The starting design was an 87-residue minibinder that laid a face of β-strands, with their neighboring loops, against the strands and loops of a DUF6894 domain-containing protein from Hyphomicrobiales.

Target sequence: MGIHYFHCTDGHSLVVDRRGRVARSKRQVEGVATLVAADLMRSAPPTVEWDGWVVSVQDRKGYLVEVVPFPAGRA

Starting binder sequence: SLEDKQIVKVRKRGDNITIILVLKKEKYPDLFEDMEDENKNRGILFIIRFDKNGKPKVFTPYSQYVSEKLKEEAEKIAKEIYEKYNQ

Backbone model:
Amino acid sequence: MGIHYFHCTDGHSLVVDRRGRVARSKRQVEGVATLVAADLMRSAPPTVEWDGWVVSVQDRKGYLVEVVPFPAGRA
Amino acid sequence: SLEDKQIVKVRKRGDNITIILVLKKEKYPDLFEDMEDENKNRGILFIIRFDKNGKPKVFTPYSQYVSEKLKEEAEKIAKEIYEKYNQ
């Protein structure tokens, strides 16, 4: 319950979520994380390799709540 | 959740295996030496990629805040998981 931040990373690069979204359950966190990952993959150049990318979900205090791997990327 | 399992995920793409690992300060206090005050994360995300020869590379978006001791422990844990998974 509360605002969560959906940062994306492969351990080297970091895409910071400065806005955040409210999520009230683990299922909502996972759903939002999947959408955030899909949006990033959709907006990026086709040459980007998404192996090893995850959504690092943090609460407002910066504690890691959940880690959601990106879906299988490049078809 | 994360603190209970240290969030371990294993992904295989071709010959590469990726282990996603979170180490928590509460469980490894000696390894979390005096990290920068502005770093408020209590769990450190590591992404460890194993090549086809089983050689690991350790990645973390917090590299400027992470001691060598913590990286070494992350690599050690990842190697143990890799060995079990690659049976």
């Amino acid at each position: 319950m509360g605002i969560h931040y959906f940062h994306c990373t492969d351990g080297h690069s970091l895409v910071v979520d400065r806005r955040g979204r409210v999520a009230r359950s683990k299922r909502q966190v996972e759903g939002v994380a999947t959408l955030v990952a899909a949006d990033l993959m959709r907006s990026a150049p086709p040459t980007v390799e998404w192996d090893g990318w995850v959504v690092s979900v943090q609460d407002r205090k910066g504690y890691l709540v959940e880690v959601v791997p990106f879906p299988a990327g490049r078809a | 959740s994360l603190e209970d399992k240290q969030i371990v995920k294993v992904r295989k793409r071709g010959d590469n295996i990726t282990i996603i690992l979170v180490l928590k300060k509460e469980k490894y206090p000696d390894l979390f030496e005096d990290m920068e005050d502005e770093n408020k994360n209590r769990g450190i995300l590591f992404i460890i990629r194993f090549d086809k020869n089983g050689k690991p590379k350790v990645f973390t978006p917090y590299s400027q805040y992470v001691s060598e001791k913590l990286k070494e422990e992350a690599e050690k844990i990842a190697k143990e998981i890799y060995e079990k998974y690659n049976q």

In the middle, binder I20, V22 and L45 rested on target V54, L64 and V67, respectively. On one flank, binder R11 hydrogen-bonded to the backbone of target F70, and binder R13 formed a salt bridge with target D51. On another, binder I47, F59 and T60 met the target's D10–H12 loop. All structures were models, and whether binding rose, fell or held steady was computed rather than measured. Each mutant was built on and compared with the best design so far, the reference.

The first mutant combined L2I, at a loop position with no stable contact, and F59R, replacing a fourth-strand ring that lay on target G11 and H12. Predicted binding improved, and this became the reference. R59 formed a salt bridge with target D10, I2 grazed target V65, and binder K9 gained a salt bridge with target E66. A positive charge beside the aspartate plausibly helped, although the two substitutions were not separated.

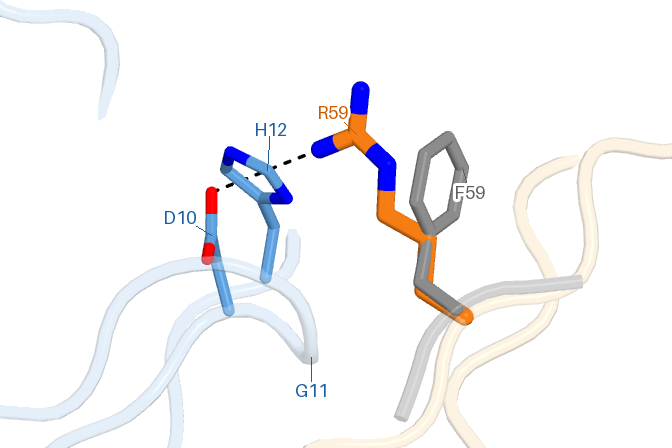
F59R beside target D10, G11 and H12, with the old side chain gray, the new one orange and target residues blue. The close-ups each come from a single predicted structure, whose polar contacts are dashed; some don't hold up in repeat predictions, and the text doesn't count them.

Next came I47L and R49K in the third strand, where I47 touched target T9, D10, G52 and V54, and R49 paired with target D51. Predicted binding was essentially unchanged, so the reference stayed. L47 settled against target D10, G11 and V54, while K49 kept the salt bridge. Preserving hydrophobic bulk and charge was apparently enough.

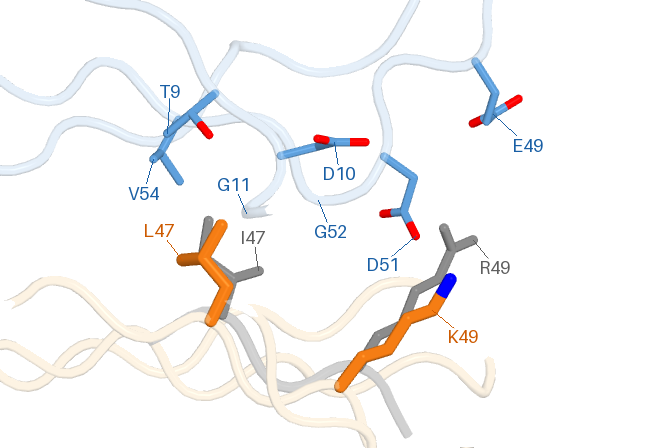
I47L and R49K near target D10, G11, D51 and V54.

I47Y put an aromatic ring at that same site, together with P61N at a loop proline that lay against target G11. The pair was computed to be strongly unfavorable. No reliable bound arrangement emerged, leaving no new contacts to inspect. Tyrosine may have crowded the site, or losing proline may have loosened the binder's loop.

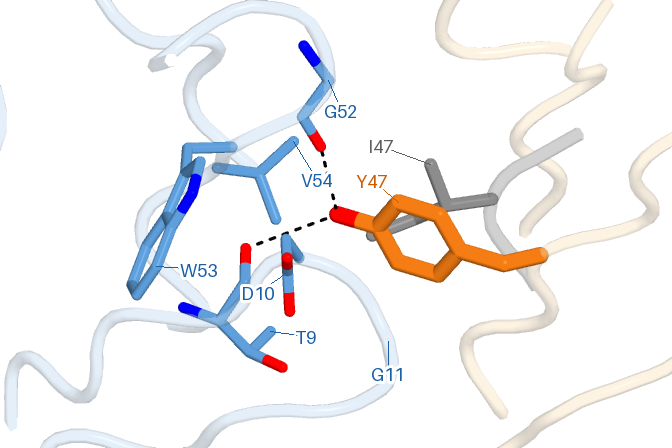
I47Y among target T9, D10, G52 and V54.

R49K, again altering a partner of target D51, was then paired with E72K, at a second-helix position with no lasting target contact. Predicted binding stayed about level, and neither was kept. K49 now hydrogen-bonded to the backbone of target D51, and K72 remained uninvolved, suggesting that the salt bridge from position 49 was dispensable.

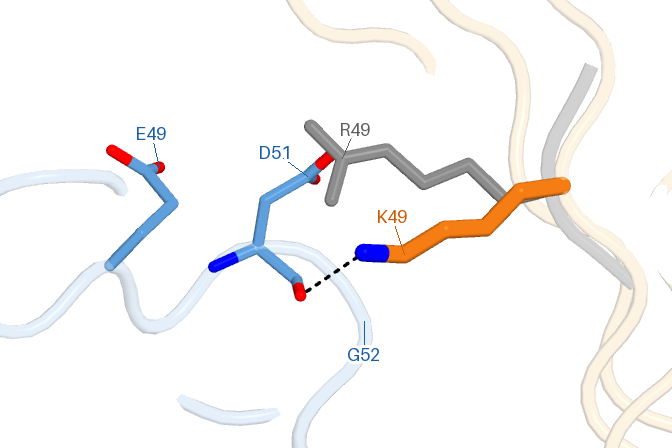
R49K beside target E49, D51 and G52.

R42K and L45Y changed a loop arginine lying on target Y63 and a third-strand leucine lying on target V67. This reduced predicted binding. K42 still met target Y63, and Y45 spread across target T9, V54, S56, L64 and V67, but the backbone hydrogen bond between binder T60 and target G11 disappeared. The larger ring may have gained its contacts by displacing that loop.

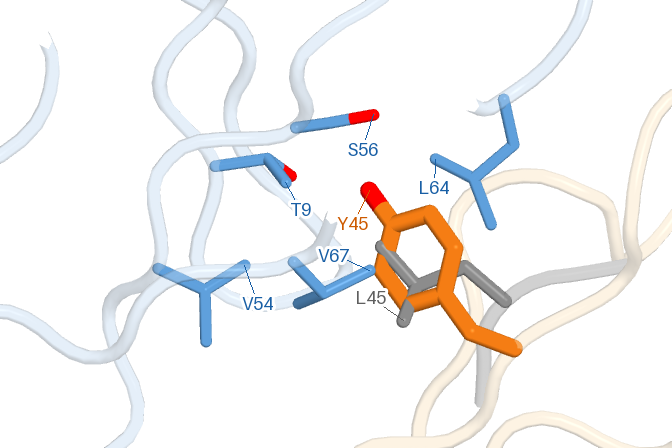
L45Y against target T9, V54, S56, L64 and V67.

Another mutant joined L45N, at the leucine over target V67, with R13M in the first strand. R13 had paired with target D51 and hydrogen-bonded to the backbone of target F70 and P71. Predicted binding fell sharply, and the binder could not be placed with confidence. Removing a charged anchor while putting an amide on a hydrophobic patch offered two plausible causes.

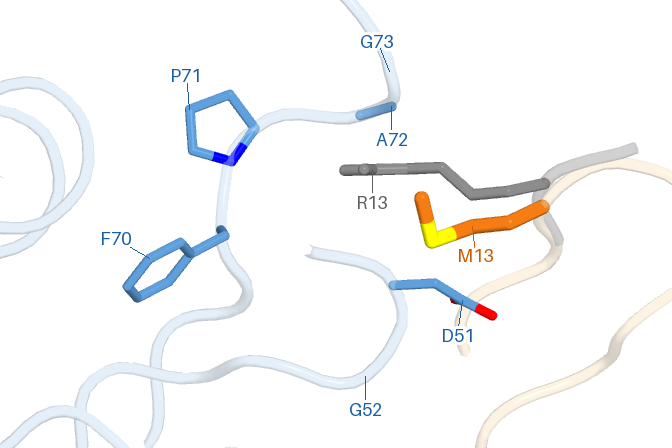
R13M near target D51, F70, P71 and A72.

L31A shortened a first-helix residue with no regular target contact, while G43K added a side chain to a loop glycine that only brushed target L64. Predicted binding improved greatly, and both entered the reference. K43 lay against target L64, and binder V8 and P61 picked up target V67 and T9, although binder K9 lost its bonds to target E66 and V67. The lysine's hydrocarbon stem probably helped cover the target leucine, but an indirect contribution from L31A could not be excluded.

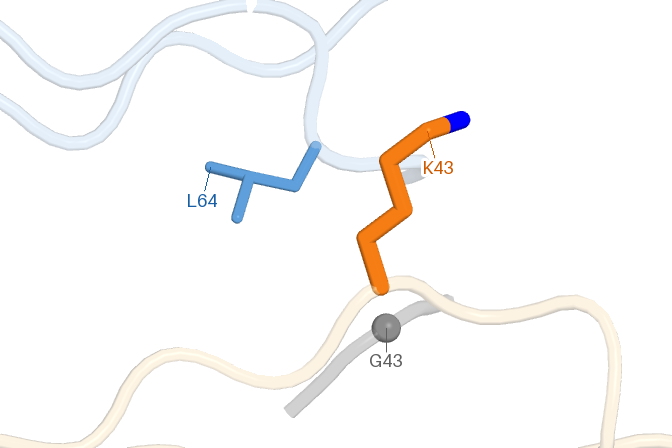
G43K beside target L64.

K9L and T60Q followed, replacing a first-strand lysine on target P69 and the loop threonine whose backbone bonded to target G11. The combination was computed to be unfavorable. L9 still reached the proline, but Q60 lost the hydrogen bond and scarcely met the glycine. Threonine's β-branched side chain may have held the backbone in the shape that bond required.

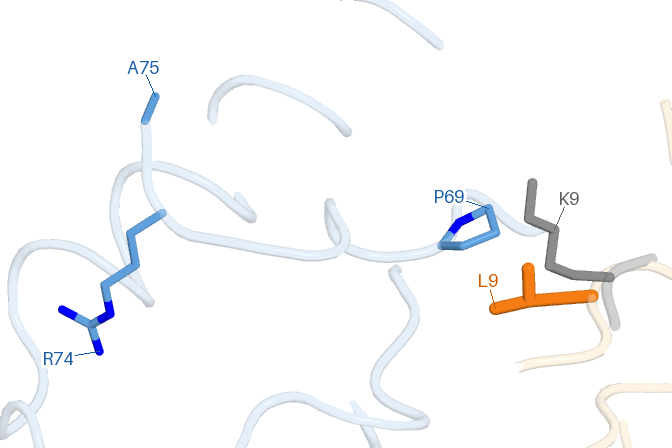
K9L near target P69, R74 and A75.

R59H and T60S altered adjacent residues, the arginine now resting on target G11 and H12 and the threonine bonded to target G11. Predicted binding was reduced. H59 retained only the glycine contact, and S60 lost the backbone bond, suggesting that a hydroxyl alone could not stand in for threonine. A new salt bridge from binder R49 to target D10 evidently did not compensate.

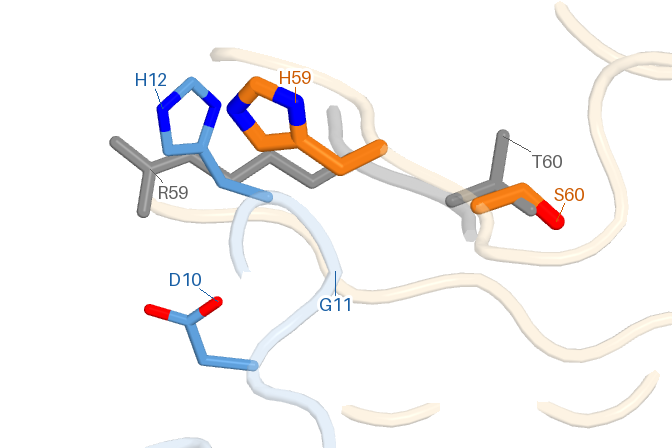
R59H and T60S along target D10, G11 and H12.

R42Y was tried with I47L. R42 lay along target Y63 and hydrogen-bonded to the backbone of target G62, while I47 touched target D10 and G52. A large drop in predicted binding followed. Y42 found no stable partner, and binder I2 and V8 lost contacts along the target's L64–V67 stretch. L47 stayed engaged and had been tolerated earlier, making loss of the arginine the likelier cause.

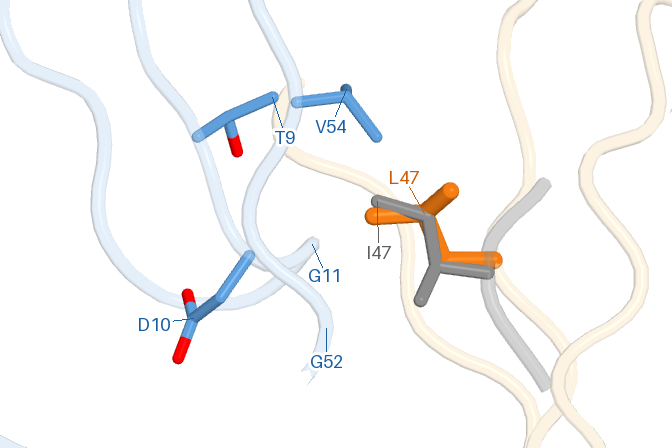
I47L among target D10, G11, G52 and V54.

I2L and P61H changed two loop residues, one lying across target L64, V65 and E66, the other on target T9. There was no appreciable change in predicted binding, and the reference stood. L2 additionally reached target V67, and H61 hydrogen-bonded to target S56 and Q58. The cost of stripping water from those polar groups may have offset the new bonds.

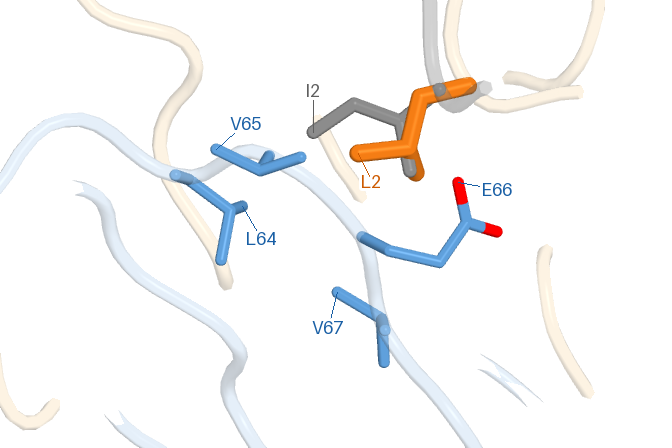
I2L along target L64, V65, E66 and V67.

R49A removed an arginine by now only skimming target D51, and T60N replaced the threonine bonded to target G11. Together they lowered predicted binding. A49 made no persistent contact, and N60 lost the backbone hydrogen bond. Glutamine and serine had lost it too, which pointed toward position 60.

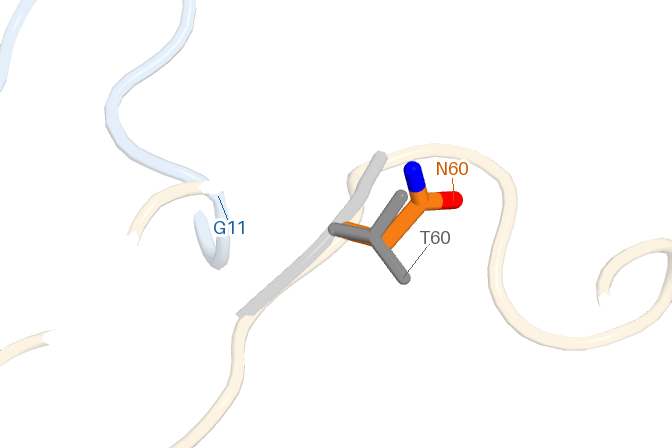
T60N beside target G11.

I47Y returned alongside R59M, changing the isoleucine on target D10 and G52 and the arginine on target G11 and H12. Predicted binding was severely reduced, and the modelling gave no trustworthy complex. Both mutants containing Y47 had ended this way, consistent with too little room for the ring, though each carried a second substitution.

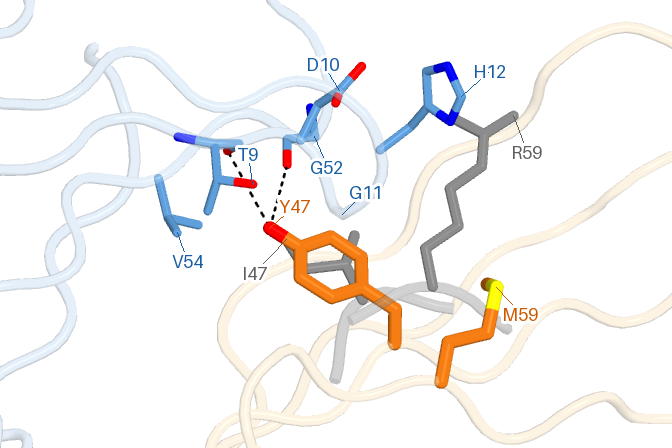
I47Y and R59M near target D10, G11, H12 and G52.

In the first strand, K9V and R11L replaced the lysine on target P69 and the arginine bonded to the backbone of target F70. This mutant was computed to be highly unfavorable. V9 kept the proline contact, whereas L11 had no steady hold on the target. A leucine side chain cannot donate a hydrogen bond, which probably accounted for much of the loss.

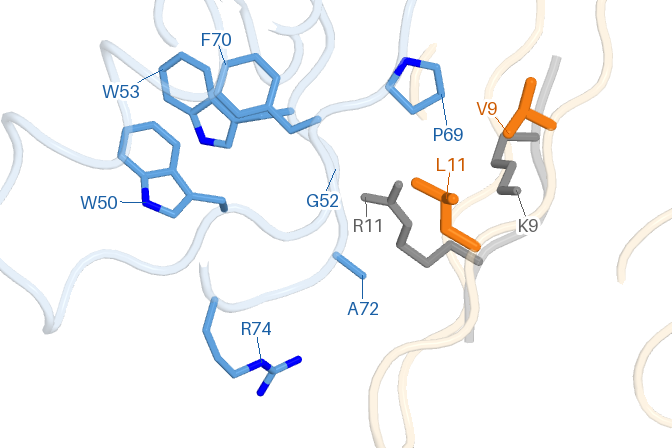
R11L and K9V near target P69 and F70.

E38K reversed a loop charge at the fringe of target Y63, while R42A truncated the arginine engaging target G62 and Y63. Predicted binding declined. Neither new residue kept a stable contact. Since the arginine had made the more substantial interactions, its removal seemed the better explanation.

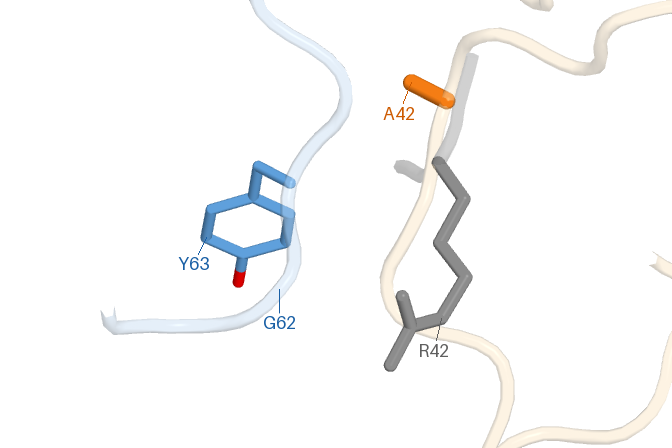
R42A beside target G62 and Y63.

R11W and K43L put hydrophobic residues in place of the arginine bonded to target F70 and the lysine on target L64. The reduction in predicted binding was large. W11 lay against target V54 and P69 without the hydrogen bond, L43 stayed on target L64, and binder I2 and V8 lost contacts. Added nonpolar surface seemed a poor exchange for the arginine's bond, although K43L might also have contributed.

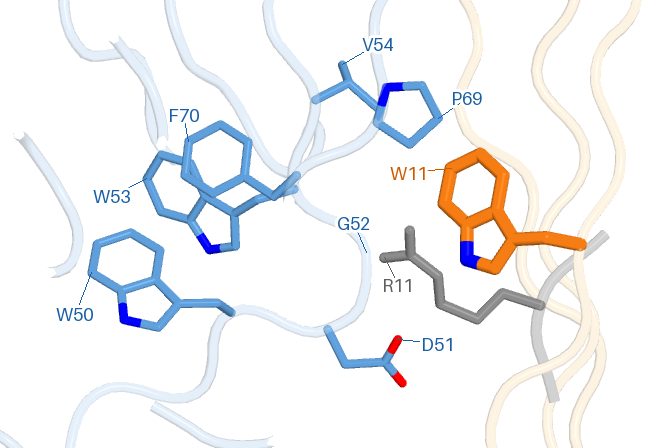
W11 replacing R11 near target V54, P69 and F70.

V22I enlarged a second-strand valine on target L64, and R59F restored the original ring where arginine lay on target G11 and H12. Predicted binding dropped steeply. I22 added target V67 to its contacts, and F59 touched the same residues as the arginine, so the contacts did not explain the loss. Crowding at position 22 or a missing positive charge near target D10 were both possible.

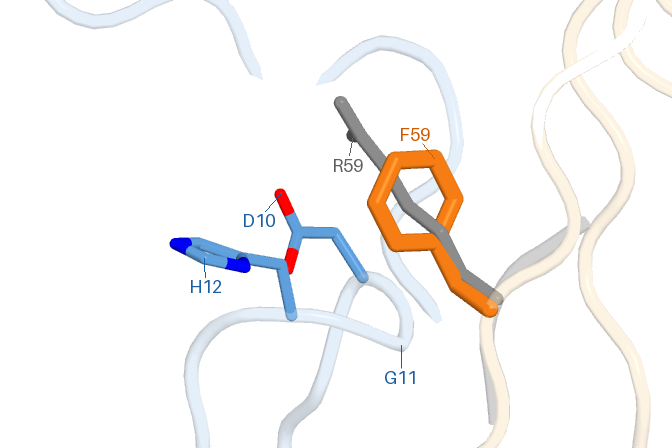
R59F against target D10, G11 and H12.

K9L was then combined with L45H, at residues resting on target P69 and V67, respectively. The computed effect was unfavorable. L9 kept its contact, and H45 hydrogen-bonded to target S56 while touching target L64 and V67, but binder R13 lost its salt bridge and binder I2 lost some packing. As with tyrosine, a polar ring at position 45 may have disturbed how the binder sat.

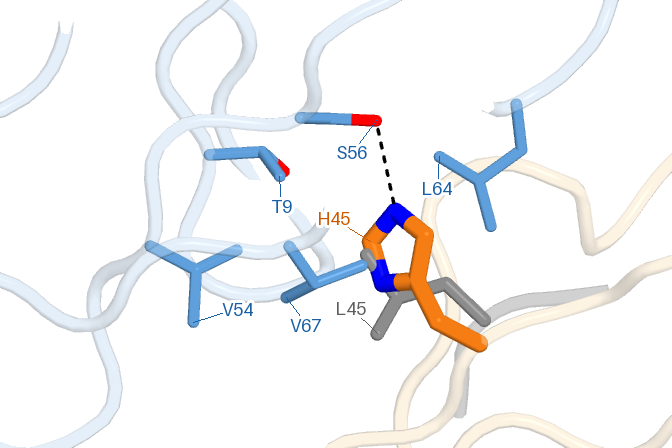
L45H among target S56, L64 and V67.

K9E reversed the charge on the residue over target P69, and T18I replaced a second-strand threonine that hardly reached target G52. Predicted binding improved, and both were carried forward. E9 stayed on the proline, I18 fitted against target D51 and G52, and binder I20 gained a contact with target P69. Fuller packing from the isoleucine was a plausible reason, though its share could not be separated from that of the charge reversal.

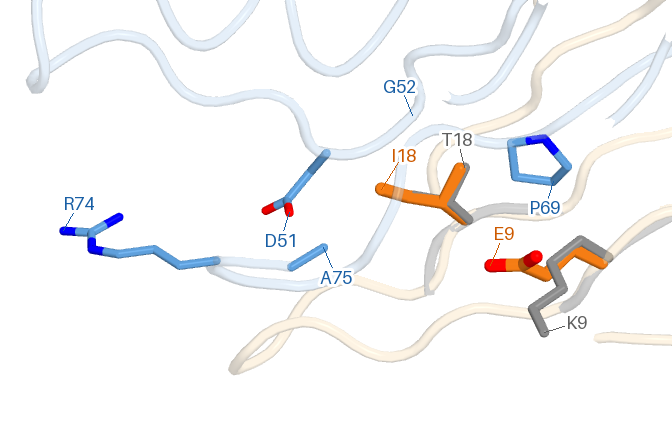
T18I and K9E near target D51, G52, P69 and R74.

That mutant was the best design overall, carrying L2I, K9E, T18I, L31A, G43K and F59R. Its interface was modelled with confidence, and its predicted binding was greatly improved over the start.

Final binder sequence: SIEDKQIVEVRKRGDNIIIILVLKKEKYPDAFEDMEDENKNRKILFIIRFDKNGKPKVRTPYSQYVSEKLKEEAEKIAKEIYEKYNQ

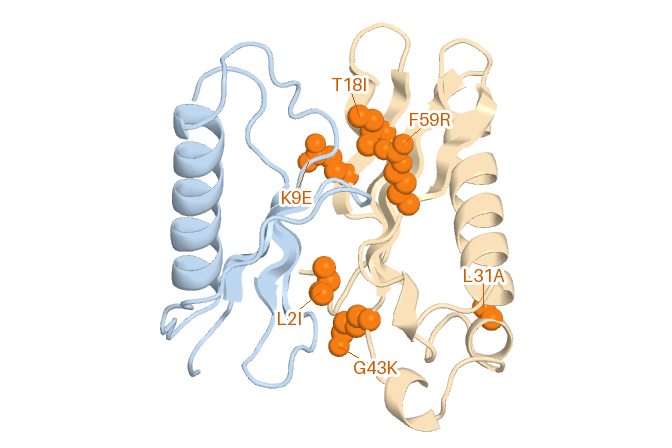
The final complex, with the target pale blue, the binder pale orange and side chains that differ from the start as orange spheres.

Taken together, the predictions favored an aliphatic center, with binder I20, V22 and L45 covering target V54, L64 and V67. Binder I2, V8, I18 and the stem of K43 extended the packing outward, and position 47 accepted isoleucine or leucine. Around the rim, the predictions favored arginines: R11 and R42 bonding to the target backbone at F70 and G62, R13 pairing with target D51, and R59 beside the target's D10–H12 loop. At position 60, only threonine among the residues tried preserved the backbone bond to target G11.

The choices to avoid, inferred from paired substitutions, were polar or aromatic residues at binder position 45, tyrosine at 47, and replacement of T60 or those rim arginines. Position 9 carried either charge in favorable designs, while hydrophobic residues there appeared only in unfavorable pairs. Extra contacts alone did not ensure better predicted binding, and the favored designs added packing while keeping the rim's key hydrogen bonds in place.